# A minibinder for a DUF1963 protein

An isoleucine on a strand of the target, with acidic residues on either side, lies at the heart of this site. The target is a DUF1963 domain-containing protein from Alteromonas sediminis, and the binder has 83 residues. All structures and binding effects here are computed; none is measured.

Target sequence: MVWAMPSPGLPFLPKATVNKECYAMTMFTRPDFLEEKSKKVSIWASTVPQSEIPDDYFAESYGEDDDYSEFCKDFNMGWYDHDFAEIADEYGENNLEKLSLASFGESFAEEACKQCGDAIIDVFFLLYDIKYDPSRSGVKESKYFRFIGVFNYEV

Starting binder: GSYRVRMEVDEPEEIRLSARHVLDQLQHLARKIDSDPENSEEYLEFLYMIIYFAAKRGLAEYRIEGNVIYVNMDGMDIRIEIE

Here is the predicted structure of the unmutated complex.
């Protein structure tokens, strides 16, 4: 027996099967966190200087699948829409100013900044319409980034 | 309608992660336009949106001349020809 991999855009997610051959083919799908039109933004903050982050850390695979960046692997993420992601990395600016320069940053920058405490953050990574949940992924902090929360954005 | 996109990039030795990410988004959309002509208009609209927001954020400048978009971003010169 074979089943389709889960996706938020499918009308029905098939039950996982106990067939070991089908299980081996599909068992390594990482969860996705897409919530279309939710107006949620998930934000990660770097824990190292930008110079220590590989240039290709967010680079997608060259297939039609955007979920195989090193970031995706580190945070156990299955899929996100690459076109709904932003990086905020303005050198010399404080955390609030960096977050405010995100496309919709006025709506969340102050709240997100509070989650940084006294840390000076070189790079923020933002995923719009993504509601990341570390209790599902198992990862709140990885090699270069830590998850700081889910916030509301306004267009 | 279906579209095709040619993209040429003149990249300096180093660019910010933010600029590299925008470039990756544009290259990704260009590939989608070429590989999925049935949806090429929608992907092209997204490509325009990415450039627009990069400019609004102060990361990029762009101009459009006929069927060509010129983007300057963090020292990169990007030429996007739409057919």
């Amino acid at each position: 027996m074979v089943w389709a991999m889960p996706s938020p855009g499918l009308p029905f997610l098939p039950k996982a099967t106990v067939n070991k051959e089908c299980y081996a083919m599909t068992m390594f799908t990482r969860p996705d966190f897409l919530e279309e039109k939710s107006k949620k933004v998930s934000i990660w903050a770097s824990t190292v200087p930008q110079s220590e982050i590989p240039d290709d850390y967010f680079a997608e695979s060259y297939g039609e699948d955007d979920d195989y960046s090193e970031f995706c692997k580190d945070f156990n993420m299955g899929w996100y829409d690459h076109d709904f992601a932003e990086i905020a990395d303005e050198y010399g600016e404080n955390n609030l100013e960096k977050l405010s320069l995100a496309s919709f940053g006025e709506s969340f920058a102050e709240e997100a900044c509070k989650q940084c405490g006294d840390a000076i953050i070189d790079v923020f990574f933002l995923l719009y319409d993504i509601k990341y949940d570390p209790s599902r992924s198992g990862v709140k902090e990885s090699k270069y980034f830590r998850f700081i929360g889910v916030f509301n954005y306004e267009v | 309608g279906s579209y095709r996109v040619r993209m040429e990039v003149d990249e300096p030795e180093e660019i910010r992660l933010s600029a590299r990410h925008v470039l990756d988004q544009l290259q990704h959309l260009a590939r989608k336009i070429d590989s999925d002509p049935e949806n090429s208009e929608e992907y092209l609209e997204f490509l325009y949106m990415i450039i627009y927001f990069a400019a609004k954020r102060g990361l990029a400048e762009y101009r459009i001349e006929g069927n060509v978009i010129y983007v300057n971003m963090d020292g990169m010169d990007i030429r996007i020809e739409i057919e």

That isoleucine is Ile87. The binder's first helix lays Leu17, Ser18 and His21 against it, while its second brings Phe46 to target Phe84 and Phe53 to target Phe104. Replacements are always in the binder, and each mutant is built on and compared with the running best, initially the starting design.

1. Phenylalanine in place of His21 is expected to hurt. The new ring keeps contact with target Ala85 and Ile87 and adds Phe58, His82 and Phe125, but it cannot make histidine's hydrogen bond to the Ala85 backbone. In this background, the extra packing apparently does not pay for the change.

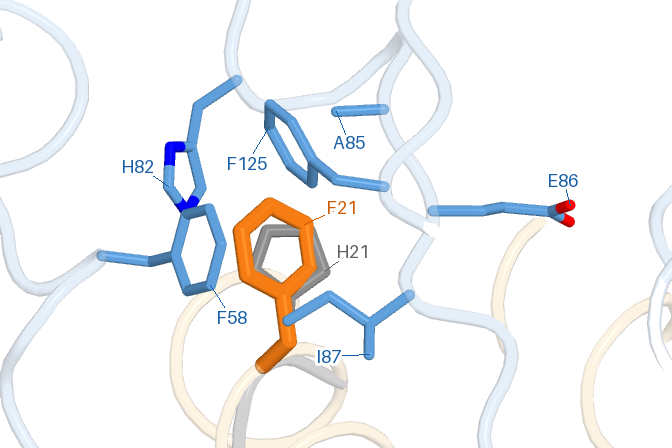
Phenylalanine in place of His21 near target Phe58, Ala85 and Ile87, with the old side chain gray, the new one orange and target residues blue. In every panel, a dashed line is a polar contact in that particular model; the description keeps to bonds found in a majority of the models.

2. With isoleucine in place of Arg20 and valine in place of His21, computed binding stays about level. Ile20 rests on target Asp55, as the arginine did. Val21 gives up Ala85, keeps Ile87 and reaches Phe58. Gains and losses may cancel, and neither replacement is kept.

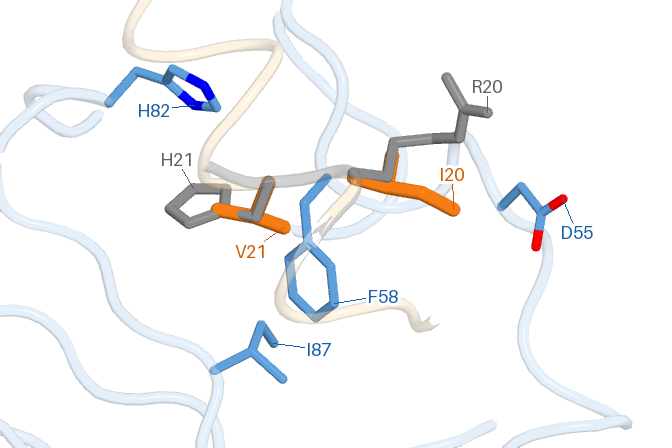
Isoleucine at 20 and valine at 21, with target Asp55, Phe58 and Ile87.

3. Tryptophan in place of His28 scores far below the running best. The histidine, on the first helix, only grazes target Glu60 and Asp83, and the mutant cannot be placed reliably. A large indole may be too bulky for this acidic edge.

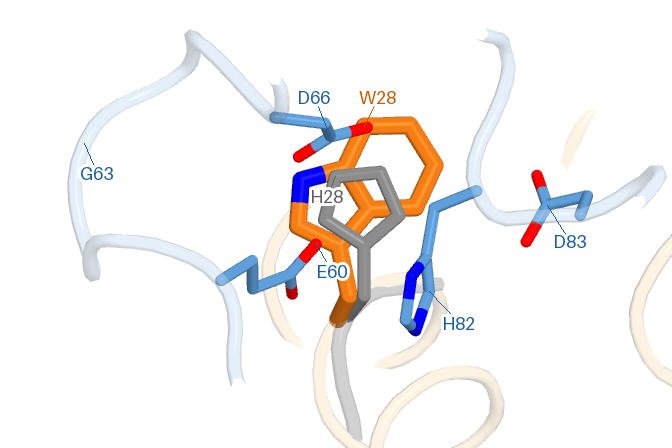
Tryptophan in place of His28, near target Glu60 and Asp83.

4. Methionine in place of Ser18 is predicted to weaken binding sharply. Serine sits against target Ile87 and hydrogen-bonds to Asp89 through both backbone and side chain. No dependable complex emerges with methionine, plausibly because it is longer and lacks the hydroxyl.

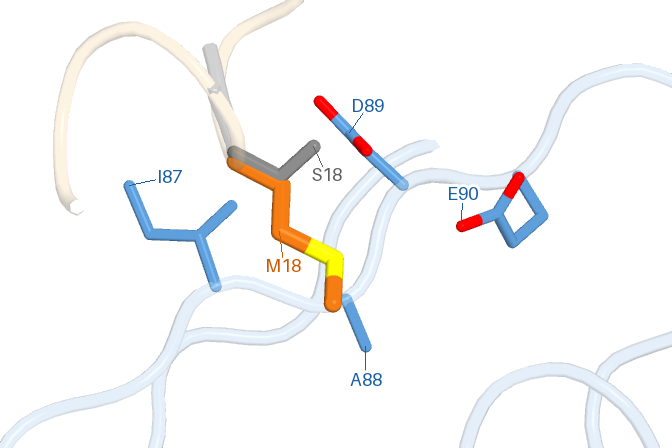
Methionine in place of Ser18, beside target Ile87 and Asp89.

5. Isoleucine in place of Phe53 is computed to be strongly unfavorable. The ring lies on target Ser103 and Phe104, whereas the mutant's position is uncertain. Isoleucine is hydrophobic too, but it is shorter and branches near the backbone, so it may not reach this loop.

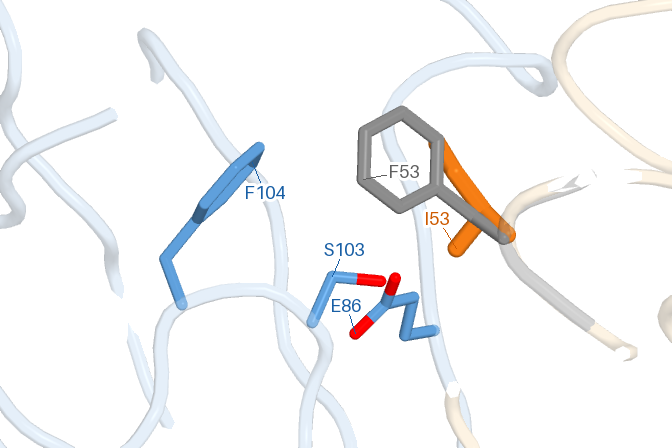
Isoleucine in place of Phe53, facing target Ser103 and Phe104.

6. With phenylalanine in place of Arg57, computed binding goes far down. From the second helix, arginine lies along target Glu86 and Ser103 and hydrogen-bonds to the Ile87 backbone. Phenylalanine offers neither a donor nor a positive charge, which may explain why no convincing binding mode remains.

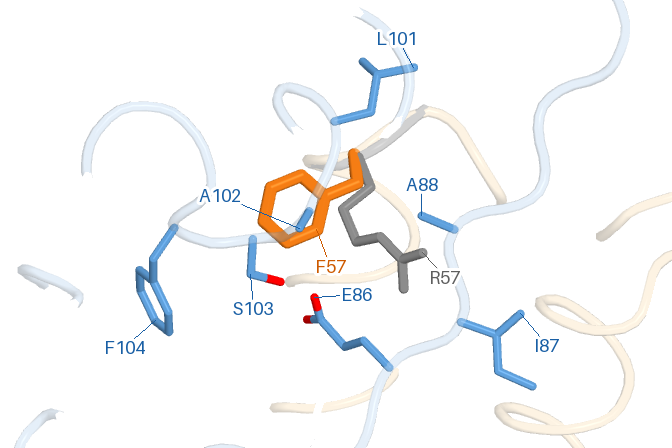
Phenylalanine in place of Arg57, near target Glu86, Ile87 and Ser103.

7. Serine in place of Arg16 is expected to hurt badly. This loop arginine only brushes target Gln50, Asp89, Glu90 and Tyr91, yet without it the docking becomes unreliable. Such light contacts do not explain the loss, though attraction to the nearby carboxylates could matter.

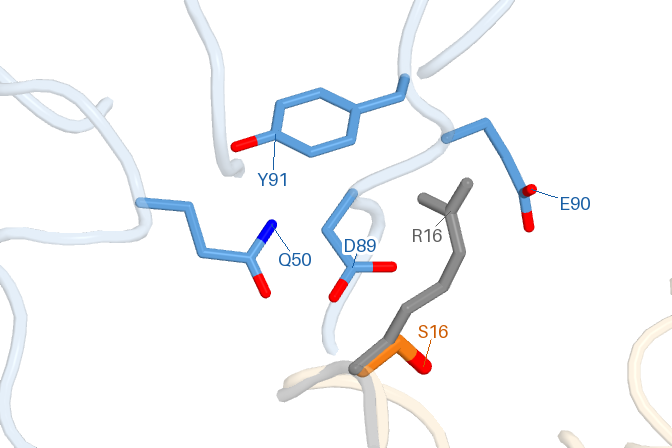
Serine in place of Arg16, near target Asp89, Glu90 and Tyr91.

8. Phenylalanine in place of His21, together with methionine in place of Phe53, scores above the running best. Phe21 makes the same contacts as in mutant 1, and Met53 retains target Ser103 and Phe104. The binder shifts, and its Leu17 trades target Val123 for Phe58. Since Phe21 alone scores lower, the long, flexible methionine may let the helices settle around the new ring, although it is never tested singly. Both replacements are carried forward.

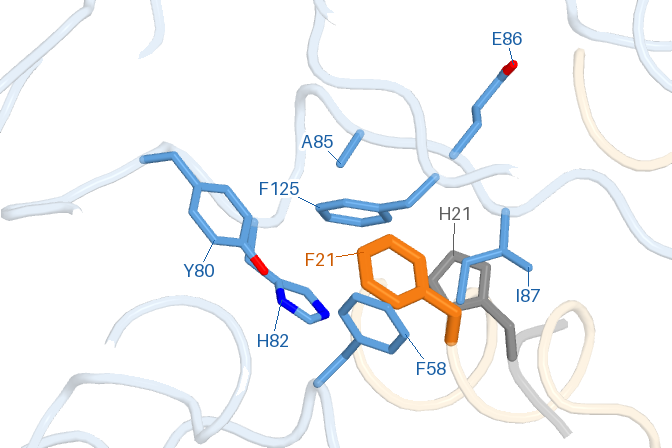
Phenylalanine in place of His21, among target Phe58, His82, Ile87 and Phe125.

9. Glutamine in place of Leu17 is predicted to weaken binding greatly. Leucine nestles among target Gln50, Ile53, Asp55, Phe58 and Ile87, while its backbone hydrogen-bonds to Gln50 and Asp89. The mutant finds no trustworthy placement, probably because an amide is costly to bury against those hydrophobic side chains.

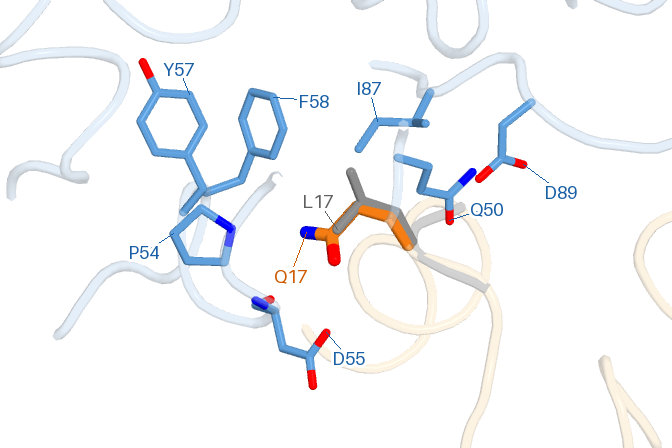
Glutamine in place of Leu17, near target Gln50, Phe58 and Ile87.

10. Arginine in place of Phe46 makes computed binding go up. The phenylalanine rests on target Asp83 and Phe84; arginine instead forms salt bridges with Asp81 and Asp83, so charge pairing seems to suit this loop better than ring packing. The binder shifts, bringing its Arg31 to target Tyr62 and its Tyr48 to target Leu13. Arg46 joins the running best.

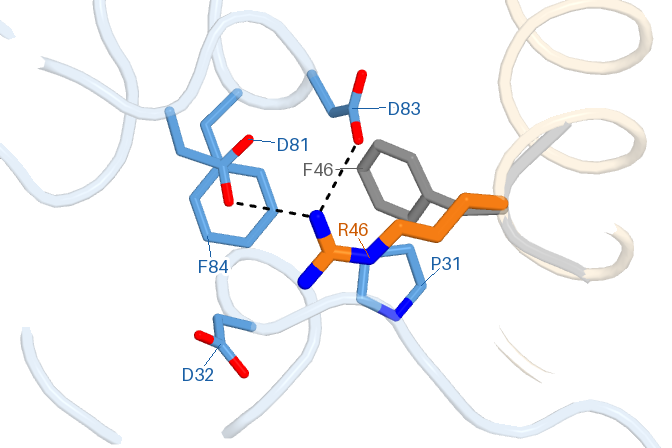
Arginine in place of Phe46, with target Asp81, Asp83 and Phe84.

11. Arginine in place of Lys56, combined with arginine in place of Glu83, is computed to be roughly neutral. Neither original residue holds a steady contact. The binder moves, but Arg56 merely skims target Ser103 and Phe104, and Arg83, on a binder strand, remains unengaged. Both are dropped.

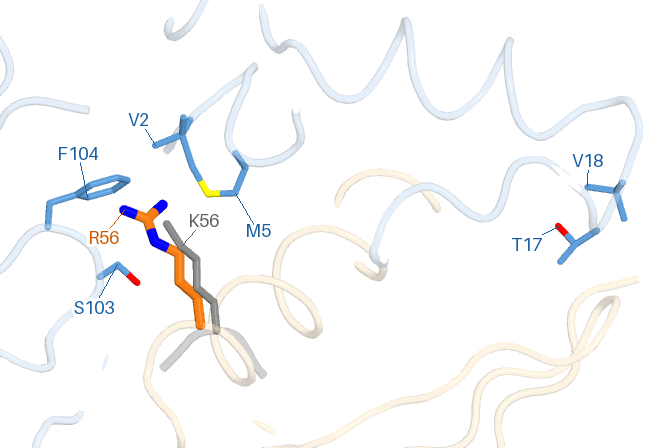
Arginine in place of Lys56, near target Ser103 and Phe104.

12. Tyrosine in place of Gln27 scores about level with the running best. Although the binder shifts, neither side chain at this first-helix position touches the target consistently, so the ring seems to have nothing to offer. Gln27 stays.

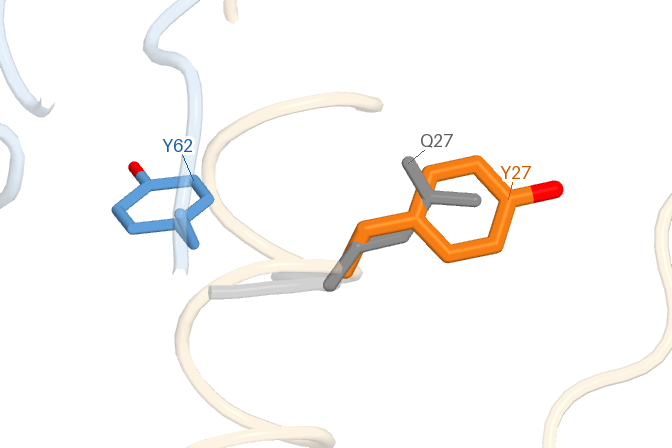
Tyrosine in place of Gln27, with target Tyr62.

13. Isoleucine in place of Tyr3 leaves predicted binding essentially unchanged. This loop position has no lasting contact either way. As the binder moves, its Leu17 regains target Val123 and its Arg31 leaves target Tyr62. Tyr3 is retained.

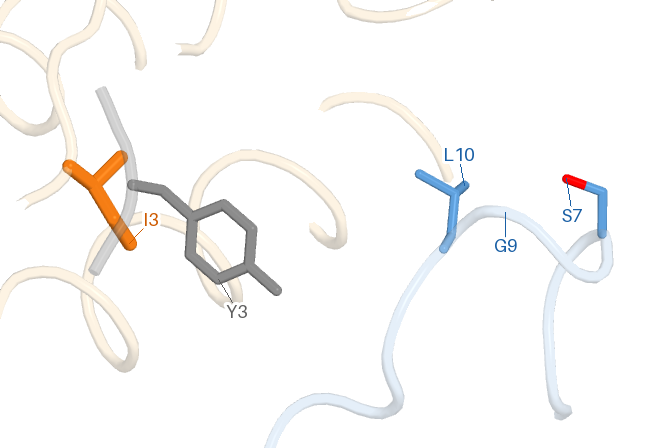
Isoleucine in place of Tyr3, with target Ser7, Gly9 and Leu10.

14. Serine in place of His28 is predicted to strengthen binding. Where histidine just grazes target Asp83, serine hydrogen-bonds to Glu60. The binder resettles: its Tyr43 and Met49 meet target Val18 and Phe12, while the contacts with target Tyr62 and Leu13 disappear. Taken with the tryptophan mutant, this suggests a spot suited to a small polar group. Ser28 is carried forward.

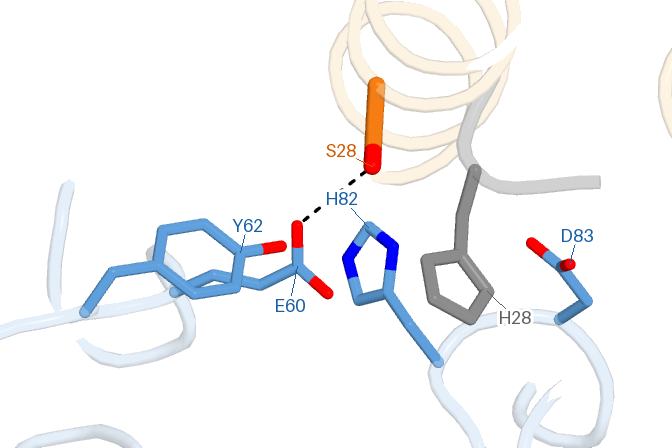
Serine in place of His28, near target Glu60 and Asp83.

15. Tyrosine in place of Arg46 is computed to be unfavorable. It preserves the hydrogen bond that arginine now makes to the target Lys15 backbone and leans on that lysine, but loses the salt bridges with Asp81 and Asp83. Binder Tyr43 and Ile50 also lose their hold on target Val18 and Asp83. Both rings tried here score below arginine, which points to its charge.

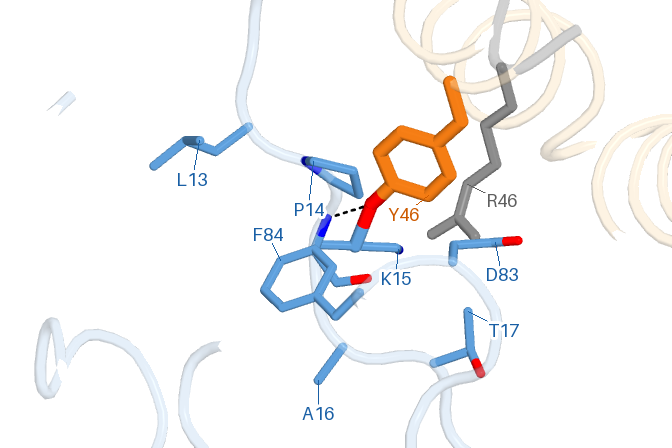
Tyrosine in place of Arg46, with target Lys15, Asp83 and Phe84.

16. Valine in place of Leu17, along with histidine in place of Leu29, sends computed binding steeply down. Val17 keeps the backbone hydrogen bonds but no longer reaches target Ile53 or Asp55. His29 hydrogen-bonds to target Asp83, which leucine simply packs against, and binder Gln25 loses its bond to the target Ala85 backbone. An underfilled pocket at 17 is plausible, but the two replacements cannot be separated.

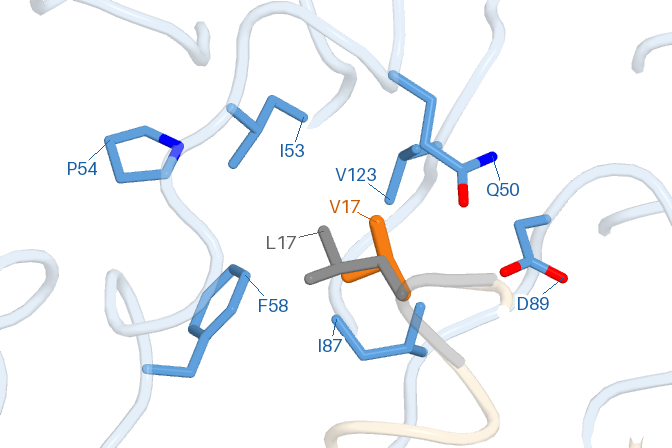
Valine in place of Leu17, among target Gln50, Ile53, Phe58 and Ile87.

17. Tyrosine in place of Arg57 scores far below the running best. Arginine now hydrogen-bonds to the backbone of target Ile87 and Leu101 and lies along Glu86, Ala102 and Ser103. As with phenylalanine, no reliable complex results; a hydroxyl on a rigid ring apparently cannot stand in for the guanidinium.

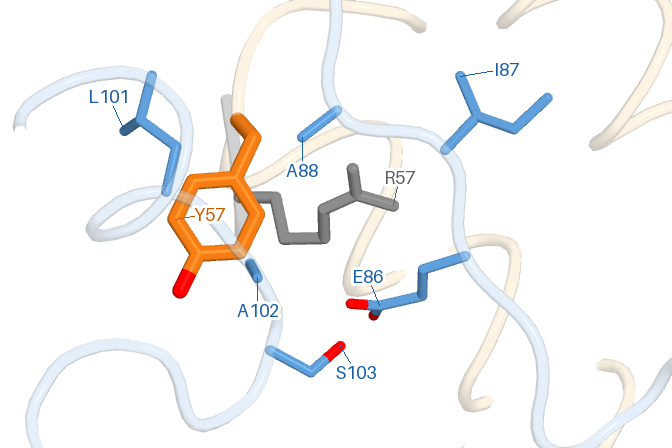
Tyrosine in place of Arg57, near target Glu86, Ile87 and Leu101.

The overall best is mutant 14, carrying Phe21, Ser28, Arg46 and Met53. It scores far above the starting design, and its interface is predicted with confidence.

Final binder: GSYRVRMEVDEPEEIRLSARFVLDQLQSLARKIDSDPENSEEYLERLYMIIYMAAKRGLAEYRIEGNVIYVNMDGMDIRIEIE

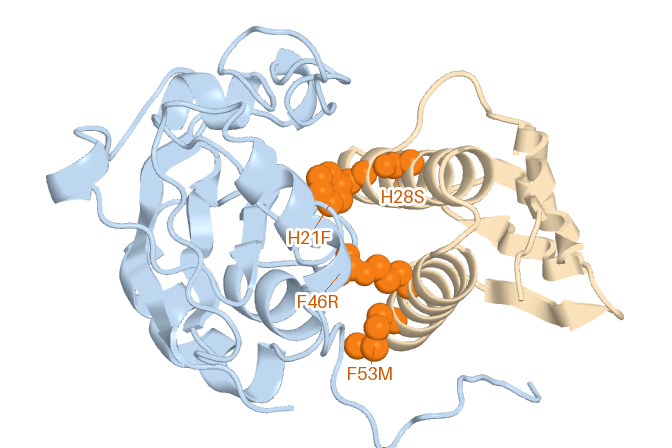
The final complex, with the target pale blue, the binder pale orange and side chains that differ from the start as orange spheres.

For this target, the predictions favor a hydrophobic center ringed by well-placed donors and positive charges. Binder Leu17 and Phe21 cover target Phe58 and Ile87, although Phe21 is favored only alongside Met53, which lies against target Phe12 and Phe104. Small hydroxyl side chains suit positions 18 and 28, facing target Asp89 and Glu60, and Gln25 supplies hydrogen bonds to the target backbone at His82 and Ala85. Arginine is preferred at 46 for the target's Asp81 and Asp83, at 57 for backbone hydrogen bonds beside target Glu86, and at 16 for less clear reasons.

The predictions argue against a polar residue at 17, bulk at 18 or 28, a short branched side chain at 53, and aromatic rings in place of Arg46 or Arg57. The replacements tried at 3, 27, 56 and 83, which have little or no contact with the target, make no appreciable difference to computed binding.